# Substitutions at the interface of a nanobody with a NadR/Ttd14 AAA domain-containing protein

The starting design was a 116-residue nanobody (VHH) modelled against a bacterial NadR/Ttd14 AAA domain-containing protein. All structures and outcomes described here were computed, and none was tested experimentally.

Target sequence: MRQHRRFLITGCSGGGKSTLTQALARAGYATVPEPGRRIVKEERAGSGRALPWVDPEGFARRALEMATRDLEGAGAVDTFFDRGTLDAHVALHHLTGAPVPGEWPYSQPVFCVPPWREIFVNDAERMHDFGVAEAEYRRILTALGASEVQYHIVPKLSVEERLAFVLERI

Starting design: EVQLVESGGGLVQAGGSLGLSCSASGLISSSAVRGWYRQAPGKQREFVARITGYGRAEYADTVKGRFTISRDNAKNTVYLQMNSLKPEDTAVYYCSSGFWEFWEYWGQGTLVTVSS

In silico complex, binder last:
């Protein structure tokens, strides 16, 4: 019998998932960073064929594979995942029309970050697009609603208040 | 190396129309998500439209019903048809490719000016 929980932090790009994950790590919880940055780093050092701006379908399939391995490799402790198989399947549905699973291999509740302009950060050379974040959020909510999984929207509050929100509900 | 080249910008009266195009040089997958973004002076760059390799289009609420994005994979070119233009549509328009927060290959942009 499994004695540890796997909590997913999902939602849009730029909605504060990594900041919340870092706060959980500082509070002593096991965390797994999102697949996308790891994939981009690997692809820049390799062929580049699965970079998101080159082949987003390939990128999303790699994200699914990585998230699956992250779940399988997680230790015997409660663990929070910054994106997961849900995020990858939603991406593949959007890109290719592939069906989205009706259930997810994560503990309930799932936590979903919304888009909010106050924390939407521009980098020096590339701009994270707020409209893309809004569309991603809606697609994630659709997948969550269709699966009947218990989920919570993380409130647009300070990092400390968001951390408390999460911890009160696990 | 992939480079994106925008064209079709110019000066137009409110209520008028313009068509923009974006061609890509270099290797980019036909599955790549291509997008249009715009930046008005003193403002943040904002999403306008994007289209998947399989033709699914999405639009910002501010342009829905007025703008149409399309693609021609044989020419590696993406188009933005802009109708019923408003002074608020004045901006430099950029094309790009990417997914999630990972967007690259911004062109030099093409200026669209909509006069009242």
């Amino acid at each position: 019998m499994r004695q540890h929980r796997r909590f997913l932090i999902t939602g849009c790009s730029g909605g504060g998932k990594s900041t919340l994950t870092q706060a959980l790590a500082r509070a002593g919880y096991a965390t797994v960073p999102e697949p996308g940055r790891r994939i981009v780093k690997e692809e820049r050092a390799g062929s580049g064929r699965a970079l998101p701006w080159v082949d987003p379908e390939g990128f999303a399939r790699r994200a699914l594979e990585m998230a699956t391995r992250d779940l399988e490799g997680a230790g015997a402790v409660d663990t929070f995942f910054d994106r997961g198989t849900l995020d990858a399947h939603v991406a593949l549905h959007h890109l290719t029309g592939a069906p989205v699973p009706g259930e997810w291999p994560y503990s309930q509740p799932v936590f979903c970050v919304p888009p909010w302009r106050e924390i939407f950060v521009n980098d020096a050379e590339r701009m994270h697009d707020f409209g893309v974040a809004e569309a991603e959020y809606r697609r994630i909510l659709t997948a969550l609603g269709a699966s009947e999984v218990q989920y919570h929207i993380v409130p647009k509050l300070s990092v400390e208040e968001r951390l408390a929100f999460v911890l009160e509900r696990i | 190396e992939v480079q994106l080249v925008e064209s079709g910008g110019g000066l137009v009266q409110a209520g008028g129309s313009l068509g923009l195009s974006c061609s890509a040089s270099g290797l980019i997958s036909s599955s790549a998500v291509r997008g249009w973004y715009r930046q008005a002076p003193g403002k943040q760059r904002e999403f306008v439209a994007r289209i998947t390799g399989y033709g699914r289009a999405e639009y910002a609420d501010t342009v829905k019903g007025r703008f149409t994005i399309s693609r021609d994979n044989a020419k590696n070119t993406v188009y933005l048809q802009m109708n019923s233009l408003k002074p608020e549509d004045t901006a430099v328009y950029y094309c790009s490719s990417g997914f999630w927060e990972f967007w690259e290959y911004w062109g030099q942009g093409t200026l669209v000016t909509v006069s009242s």

Residues were numbered sequentially along each chain. The binder's CDR3 laid Phe99, Trp100 and Phe102 around target Phe59, while its Glu101 and Glu104 paired with target arginines. CDR1 met target Val54 and Asp55, CDR2 lay against target His94 to Thr96, and the framework covered target Met127, Asp129 and Val132. Each step substituted binder residues in the best design so far, termed the parent.

## Ile28 to Ser, Arg50 to Met and Phe99 to Ser

The predicted outcome of these substitutions was a large loss of affinity. In the parent, Phe99 had rested against target Pro56, Phe59, Ala91 and Leu95, Arg50 had met target Val132, and Ile28 had made only glancing contact. The variant could not be placed reliably. Stripping the ring from a hydrophobic patch was a plausible cause, though it was not isolated.

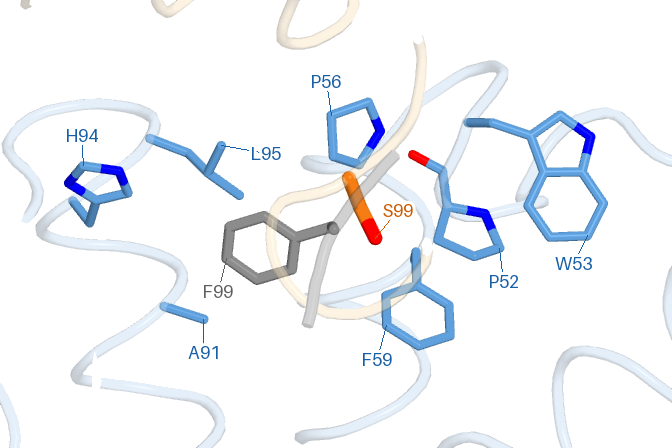
Phe99 to Ser on the parent's pose, near target Pro56, Phe59 and Leu95, with the old side chain gray, the new orange and target residues blue. Dashes in these pictures mark polar contacts in a single prediction; the description keeps to bonds found in a majority of the models.

## Arg50 to Gly and Glu58 to Leu

With these swapped in, the nanobody became a much weaker predicted binder. Glu58 had touched target His94 and formed a salt bridge with target Arg139, which leucine could not reproduce, and glycine left no side chain to meet target Val132. No dependable pose emerged, and either loss might have been responsible.

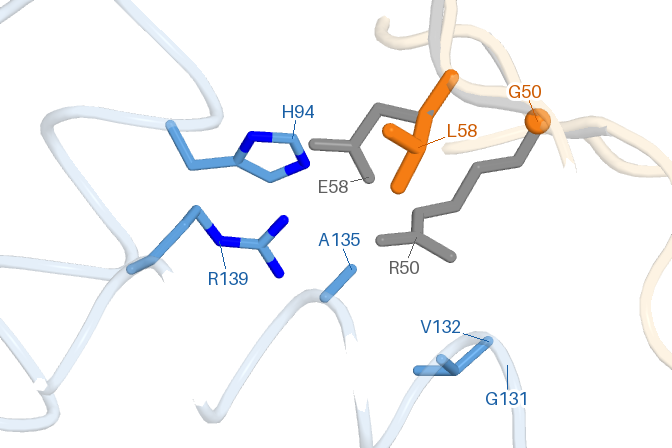
Glu58 to Leu and Arg50 to Gly on the parent's pose, near target His94, Val132 and Arg139.

## Trp100 to Tyr and Glu104 to Asp

The binder carrying this pair fell far below the parent in predicted binding. Trp100 had packed against target Phe59, Ala63, Arg83, Asp87 and Ala91, and Glu104 had paired with target Arg44. Both substitutions kept the chemical class but shortened the side chain, suggesting that reach mattered, although the variant's placement was uncertain.

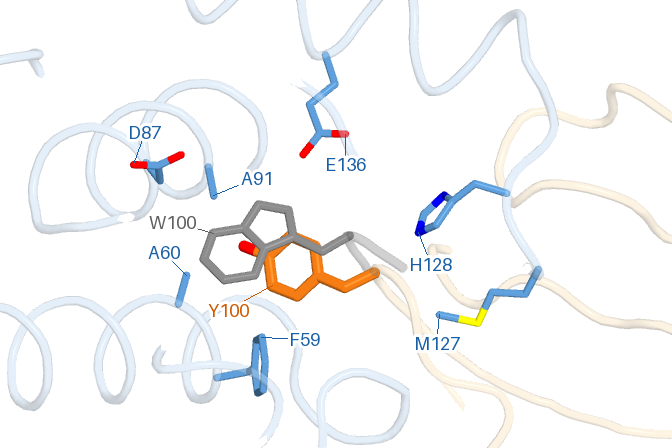
Trp100 to Tyr, near target Phe59, Asp87 and Ala91.

## Ser31 to Val, Glu58 to Asp and Tyr105 to Phe

For this step, the prediction was a steep drop in affinity. Ser31 had hydrogen-bonded to target Asp55, and Tyr105 to target Trp53. Removing both hydroxyls and shortening the acid facing target Arg139 may have undone several polar contacts together, but there was no reliable pose to confirm it.

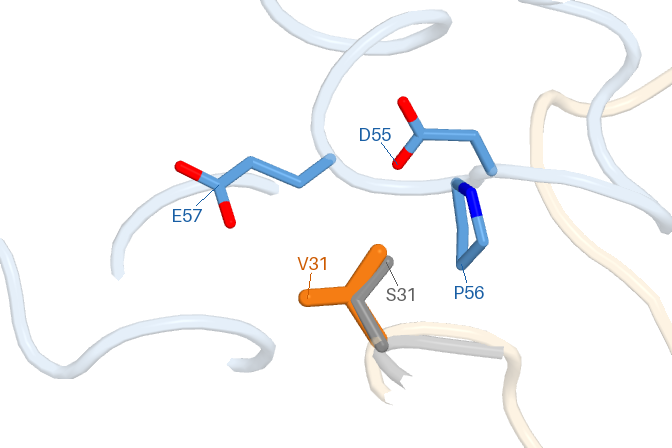
Ser31 to Val on the parent's pose, near target Asp55, Pro56 and Glu57.

## Ala57 to Thr, Glu58 to Thr, Trp103 to Phe and Glu104 to Gly

Introducing these left a binder expected to be far weaker. Ala57 and Trp103 had made little or no contact, whereas the glutamates had paired with target Arg139 and Arg44. Loss of those charges was a reasonable explanation, though the variant's binding mode was unresolved.

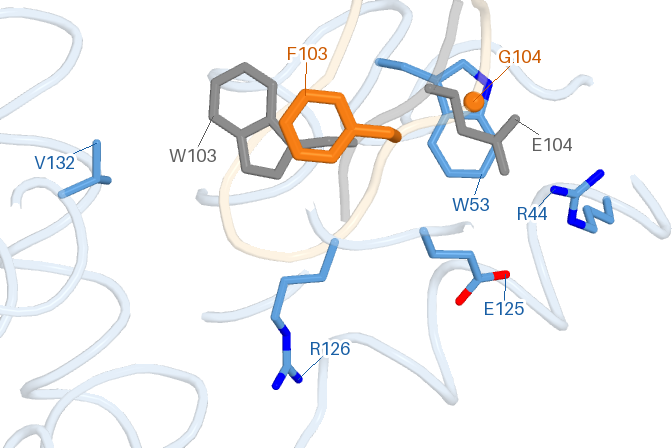
Trp103 to Phe and Glu104 to Gly, near target Arg44, Trp53 and Val132.

## Tyr54 to Arg and Glu104 to Ser

This variant greatly underperformed the parent in modelled binding. Tyr54 had lain against target Leu95 and Thr96, and serine at 104 withdrew the acidic partner of target Arg44. Without a trustworthy pose, the two effects could not be separated. The starting design remained the parent.

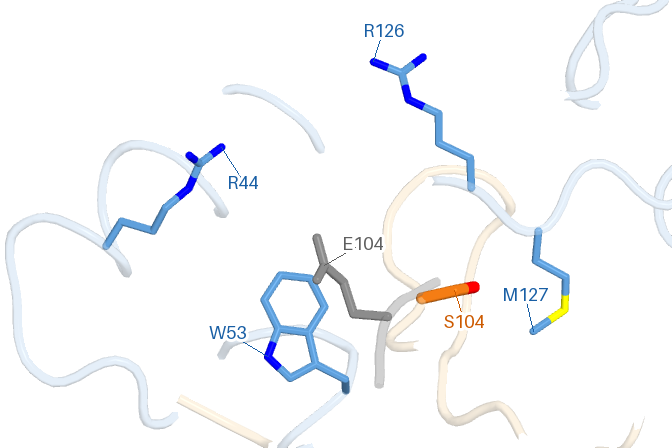
Glu104 to Ser, near target Arg44 and Trp53.

## Leu27 to Phe, Ser29 to Ala, Val33 to Ile and Tyr54 to Arg

The predicted outcome was a gain of affinity, and all four substitutions were carried forward. Phe27 reached target Arg49 and Val54, where leucine had made no lasting contact, and Ile33 packed more fully against target Leu95. Ala29 kept the main-chain hydrogen bond to target Val54, while Arg54 formed a salt bridge with target Glu57. No substitution could be credited alone, but the presence of Arg54 here pointed to Glu104 to Ser as the likelier liability in the preceding step.

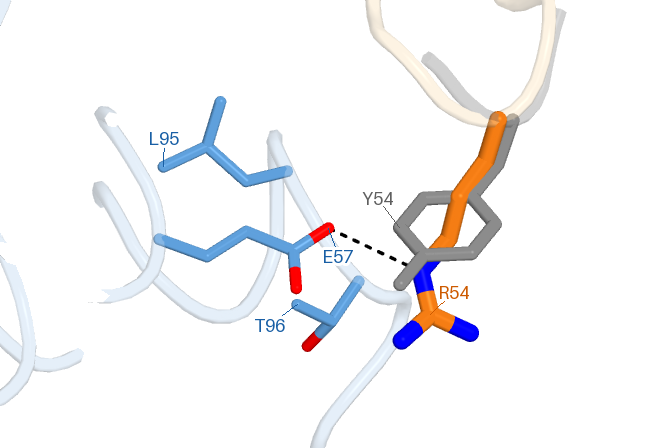
Tyr54 to Arg, near target Glu57, Leu95 and Thr96.

## Ile33 to Leu, Arg56 to Thr, Phe102 to Leu and Tyr105 to Gln

With these in place, the nanobody was computed to bind much more weakly. Phe102 had nestled among target Gly36, Arg37, Val40, Pro52, Trp53 and Phe59, a pocket that leucine would probably fill less well. However, Ile33, Arg56 and Tyr105 had also touched target Leu95, His94 and Trp53, respectively, and the variant lacked a convincing pose.

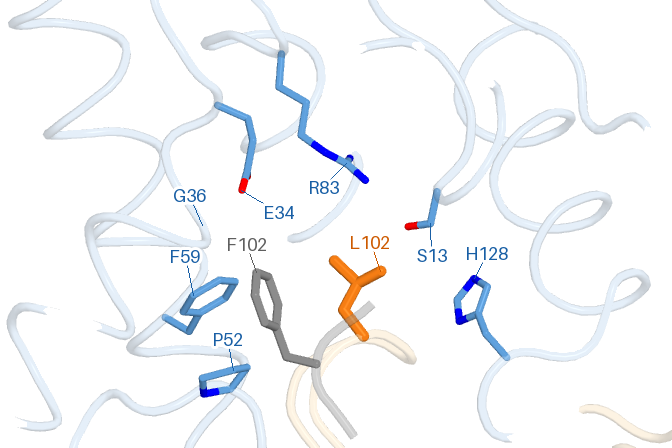
Phe102 to Leu on the parent's pose, near target Gly36, Pro52 and Phe59.

## Ala32 to Ser and Thr52 to Ala

The binder bearing this pair outperformed the parent in predicted binding and replaced it. Ser32, like alanine, only grazed the target, and Ala52 gave up the contact with target His94. Elsewhere, the backbone of binder Glu101 regained a hydrogen bond to target Ser13, but other contacts lapsed, including the salt bridge from Arg54 to target Glu57. The contacts did not readily explain the gain.

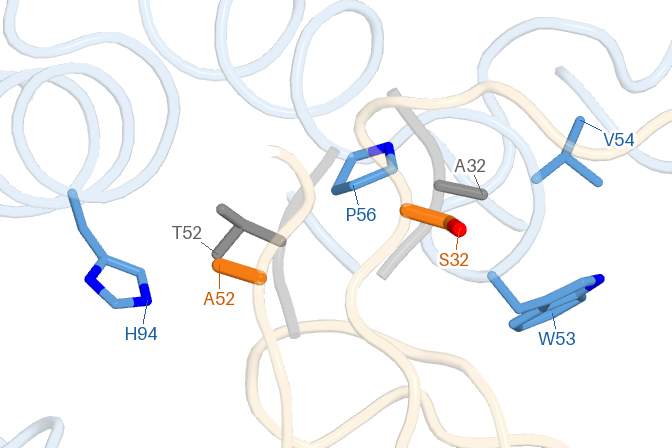
Ala32 to Ser and Thr52 to Ala, near target Val54, Pro56 and His94.

## Arg50 to Lys and Glu58 to Arg

A large loss of affinity was predicted for this step. In this parent, Arg50 had paired with target Asp129 and touched target Val132, while Glu58 had no persistent contact. Lysine may have mimicked the guanidinium poorly, or Arg58 may have been repelled by target Arg139; the variant's pose was too uncertain to decide.

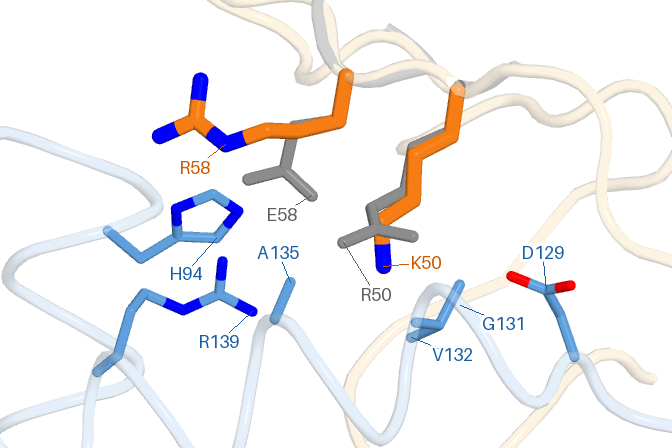
Arg50 to Lys and Glu58 to Arg on the parent's pose, near target Asp129, Val132 and Arg139.

## Ser32 to Ala, Glu104 to Ser and Tyr105 to Asp

Swapping these in gave a much stronger predicted binder, which became the parent. Asp105, replacing a tyrosine that no longer held a contact, took over the salt bridge to target Arg44, and binder Glu1 joined it. Ser104 stayed against target Trp53, and the restored Ala32 met target Pro56, although Glu101 lost its pairing with target Arg37. Glu104 to Ser had earlier accompanied a large loss, when no replacement acid was supplied. The contrast suggested that target Arg44 needed a carboxylate partner, which position 105 could also provide.

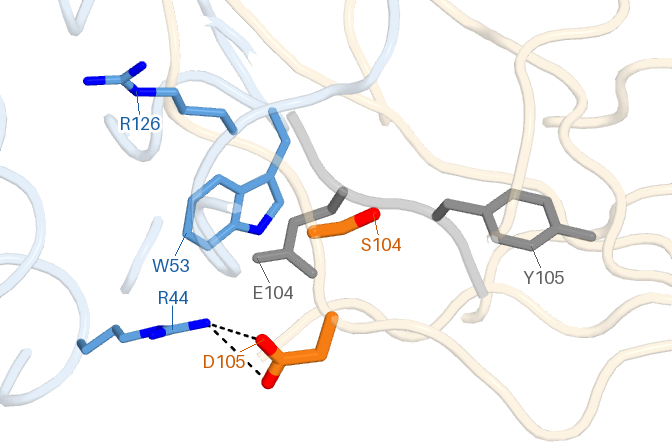
Glu104 to Ser and Tyr105 to Asp, near target Arg44 and Trp53.

## Ala29 to Met and Ala57 to Thr

The design with these substitutions surpassed the parent in modelled binding, and both were kept. Met29 preserved the main-chain hydrogen bond to target Val54 and added packing against target Val54 and Asp55. Nearby, Phe27 regained target Arg49 and Val54, and Ser31 its bond to target Asp55, while a few other contacts faded. Thr57 made no stable contact, so the longer, flexible methionine seemed the likelier contributor.

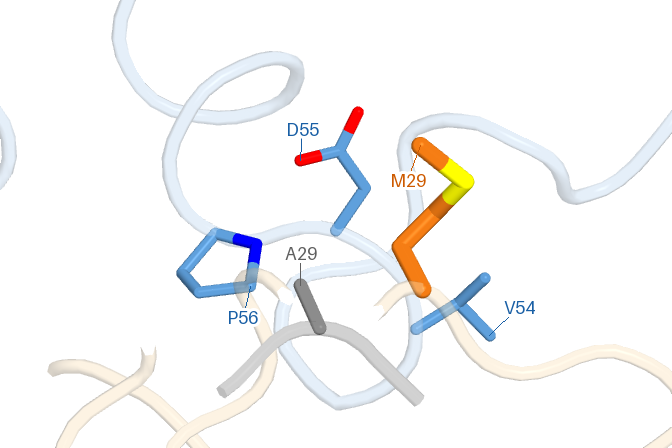
Ala29 to Met, near target Val54, Asp55 and Pro56.

## Arg54 to Ser and Phe99 to Asp

The computed result was a severe loss of affinity. Serine lacked the charge and length with which Arg54 had engaged target Glu57 and the backbone of target Leu95. Aspartate at 99 would have put a charge into the hydrophobic patch around target Phe59, presumably at a high desolvation cost. No credible pose was obtained.

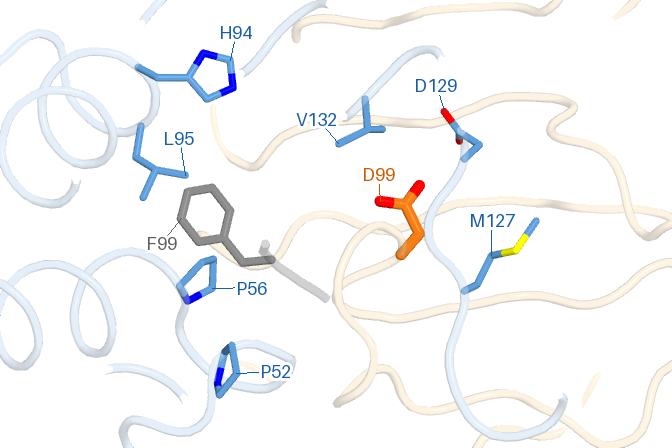
Phe99 to Asp on the parent's pose, near target Pro56 and Leu95.

## Ser31 to Ala and Ser104 to Glu

Once these were introduced, the nanobody was predicted to be a far weaker binder. Ala31 lost the hydrogen bond to target Asp55 and the packing against target Glu57. Glu104 hydrogen-bonded to target Trp53 but did not recover its salt bridge to target Arg44, and binder Glu1 lost its own. The missing hydroxyl, a surplus acid beside binder Asp105, or both may have been at fault.

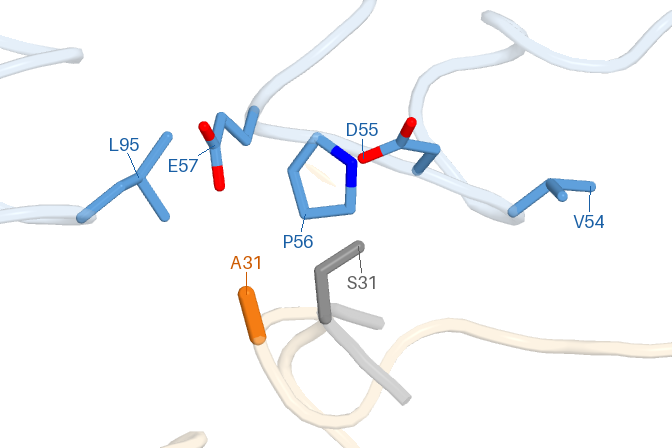
Ser31 to Ala, near target Asp55, Pro56 and Glu57.

## Ala32 to Ser and Arg54 to Asn

The binder carrying this pair fell far short of the parent in predicted binding. Position 32 stayed marginal, but Asn54 merely brushed target His94, giving up the contacts with target Glu57, Leu95 and Thr96. Binder Arg50 also lost its salt bridge to target Asp129. Since Ala32 to Ser had once accompanied a gain, removal of the arginine was the more probable cause.

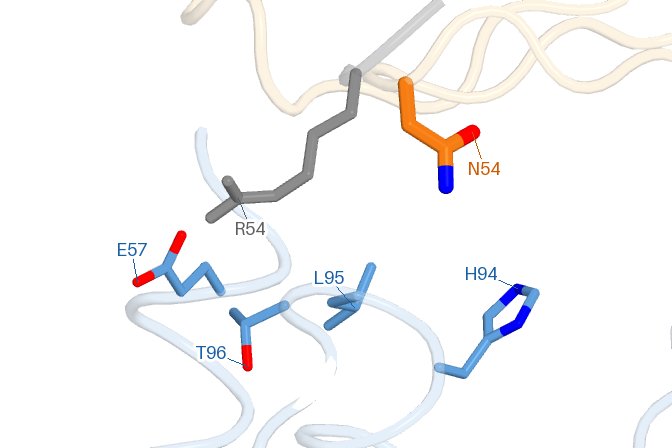
Arg54 to Asn, near target Glu57, His94, Leu95 and Thr96.

## The retained substitutions

The best design was the one produced by Ala29 to Met and Ala57 to Thr, and it was predicted to bind far better than the starting design. Its net substitutions were Leu27 to Phe, Ser29 to Met, Val33 to Ile, Thr52 to Ala, Tyr54 to Arg, Ala57 to Thr, Glu104 to Ser and Tyr105 to Asp.

Final design: EVQLVESGGGLVQAGGSLGLSCSASGFIMSSAIRGWYRQAPGKQREFVARIAGRGRTEYADTVKGRFTISRDNAKNTVYLQMNSLKPEDTAVYYCSSGFWEFWSDWGQGTLVTVSS

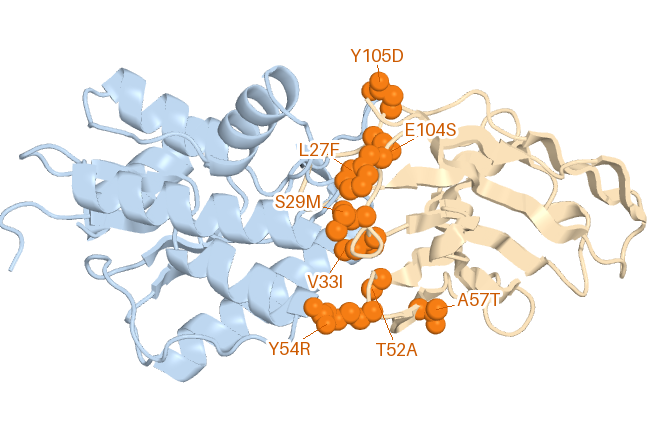
The final complex, with the target pale blue, the binder pale orange and side chains differing from the start as orange spheres.

The predictions favored an aromatic core of binder Phe99, Trp100 and Phe102 around target Phe59, ringed by complementary charges. These were an acid facing target Arg44, best as Asp105 beside a small Ser104, and arginines at binder positions 50 and 54 facing target Asp129 and Glu57. In CDR1, they favored large hydrophobic side chains at 27 and 29 against target Val54, and a hydroxyl at 31 for target Asp55. They disfavored shrinking or charging the core aromatics, leaving target Arg44 unpaired, and placing short polar residues at binder position 54. Because every step combined substitutions, each of these preferences remained an inference.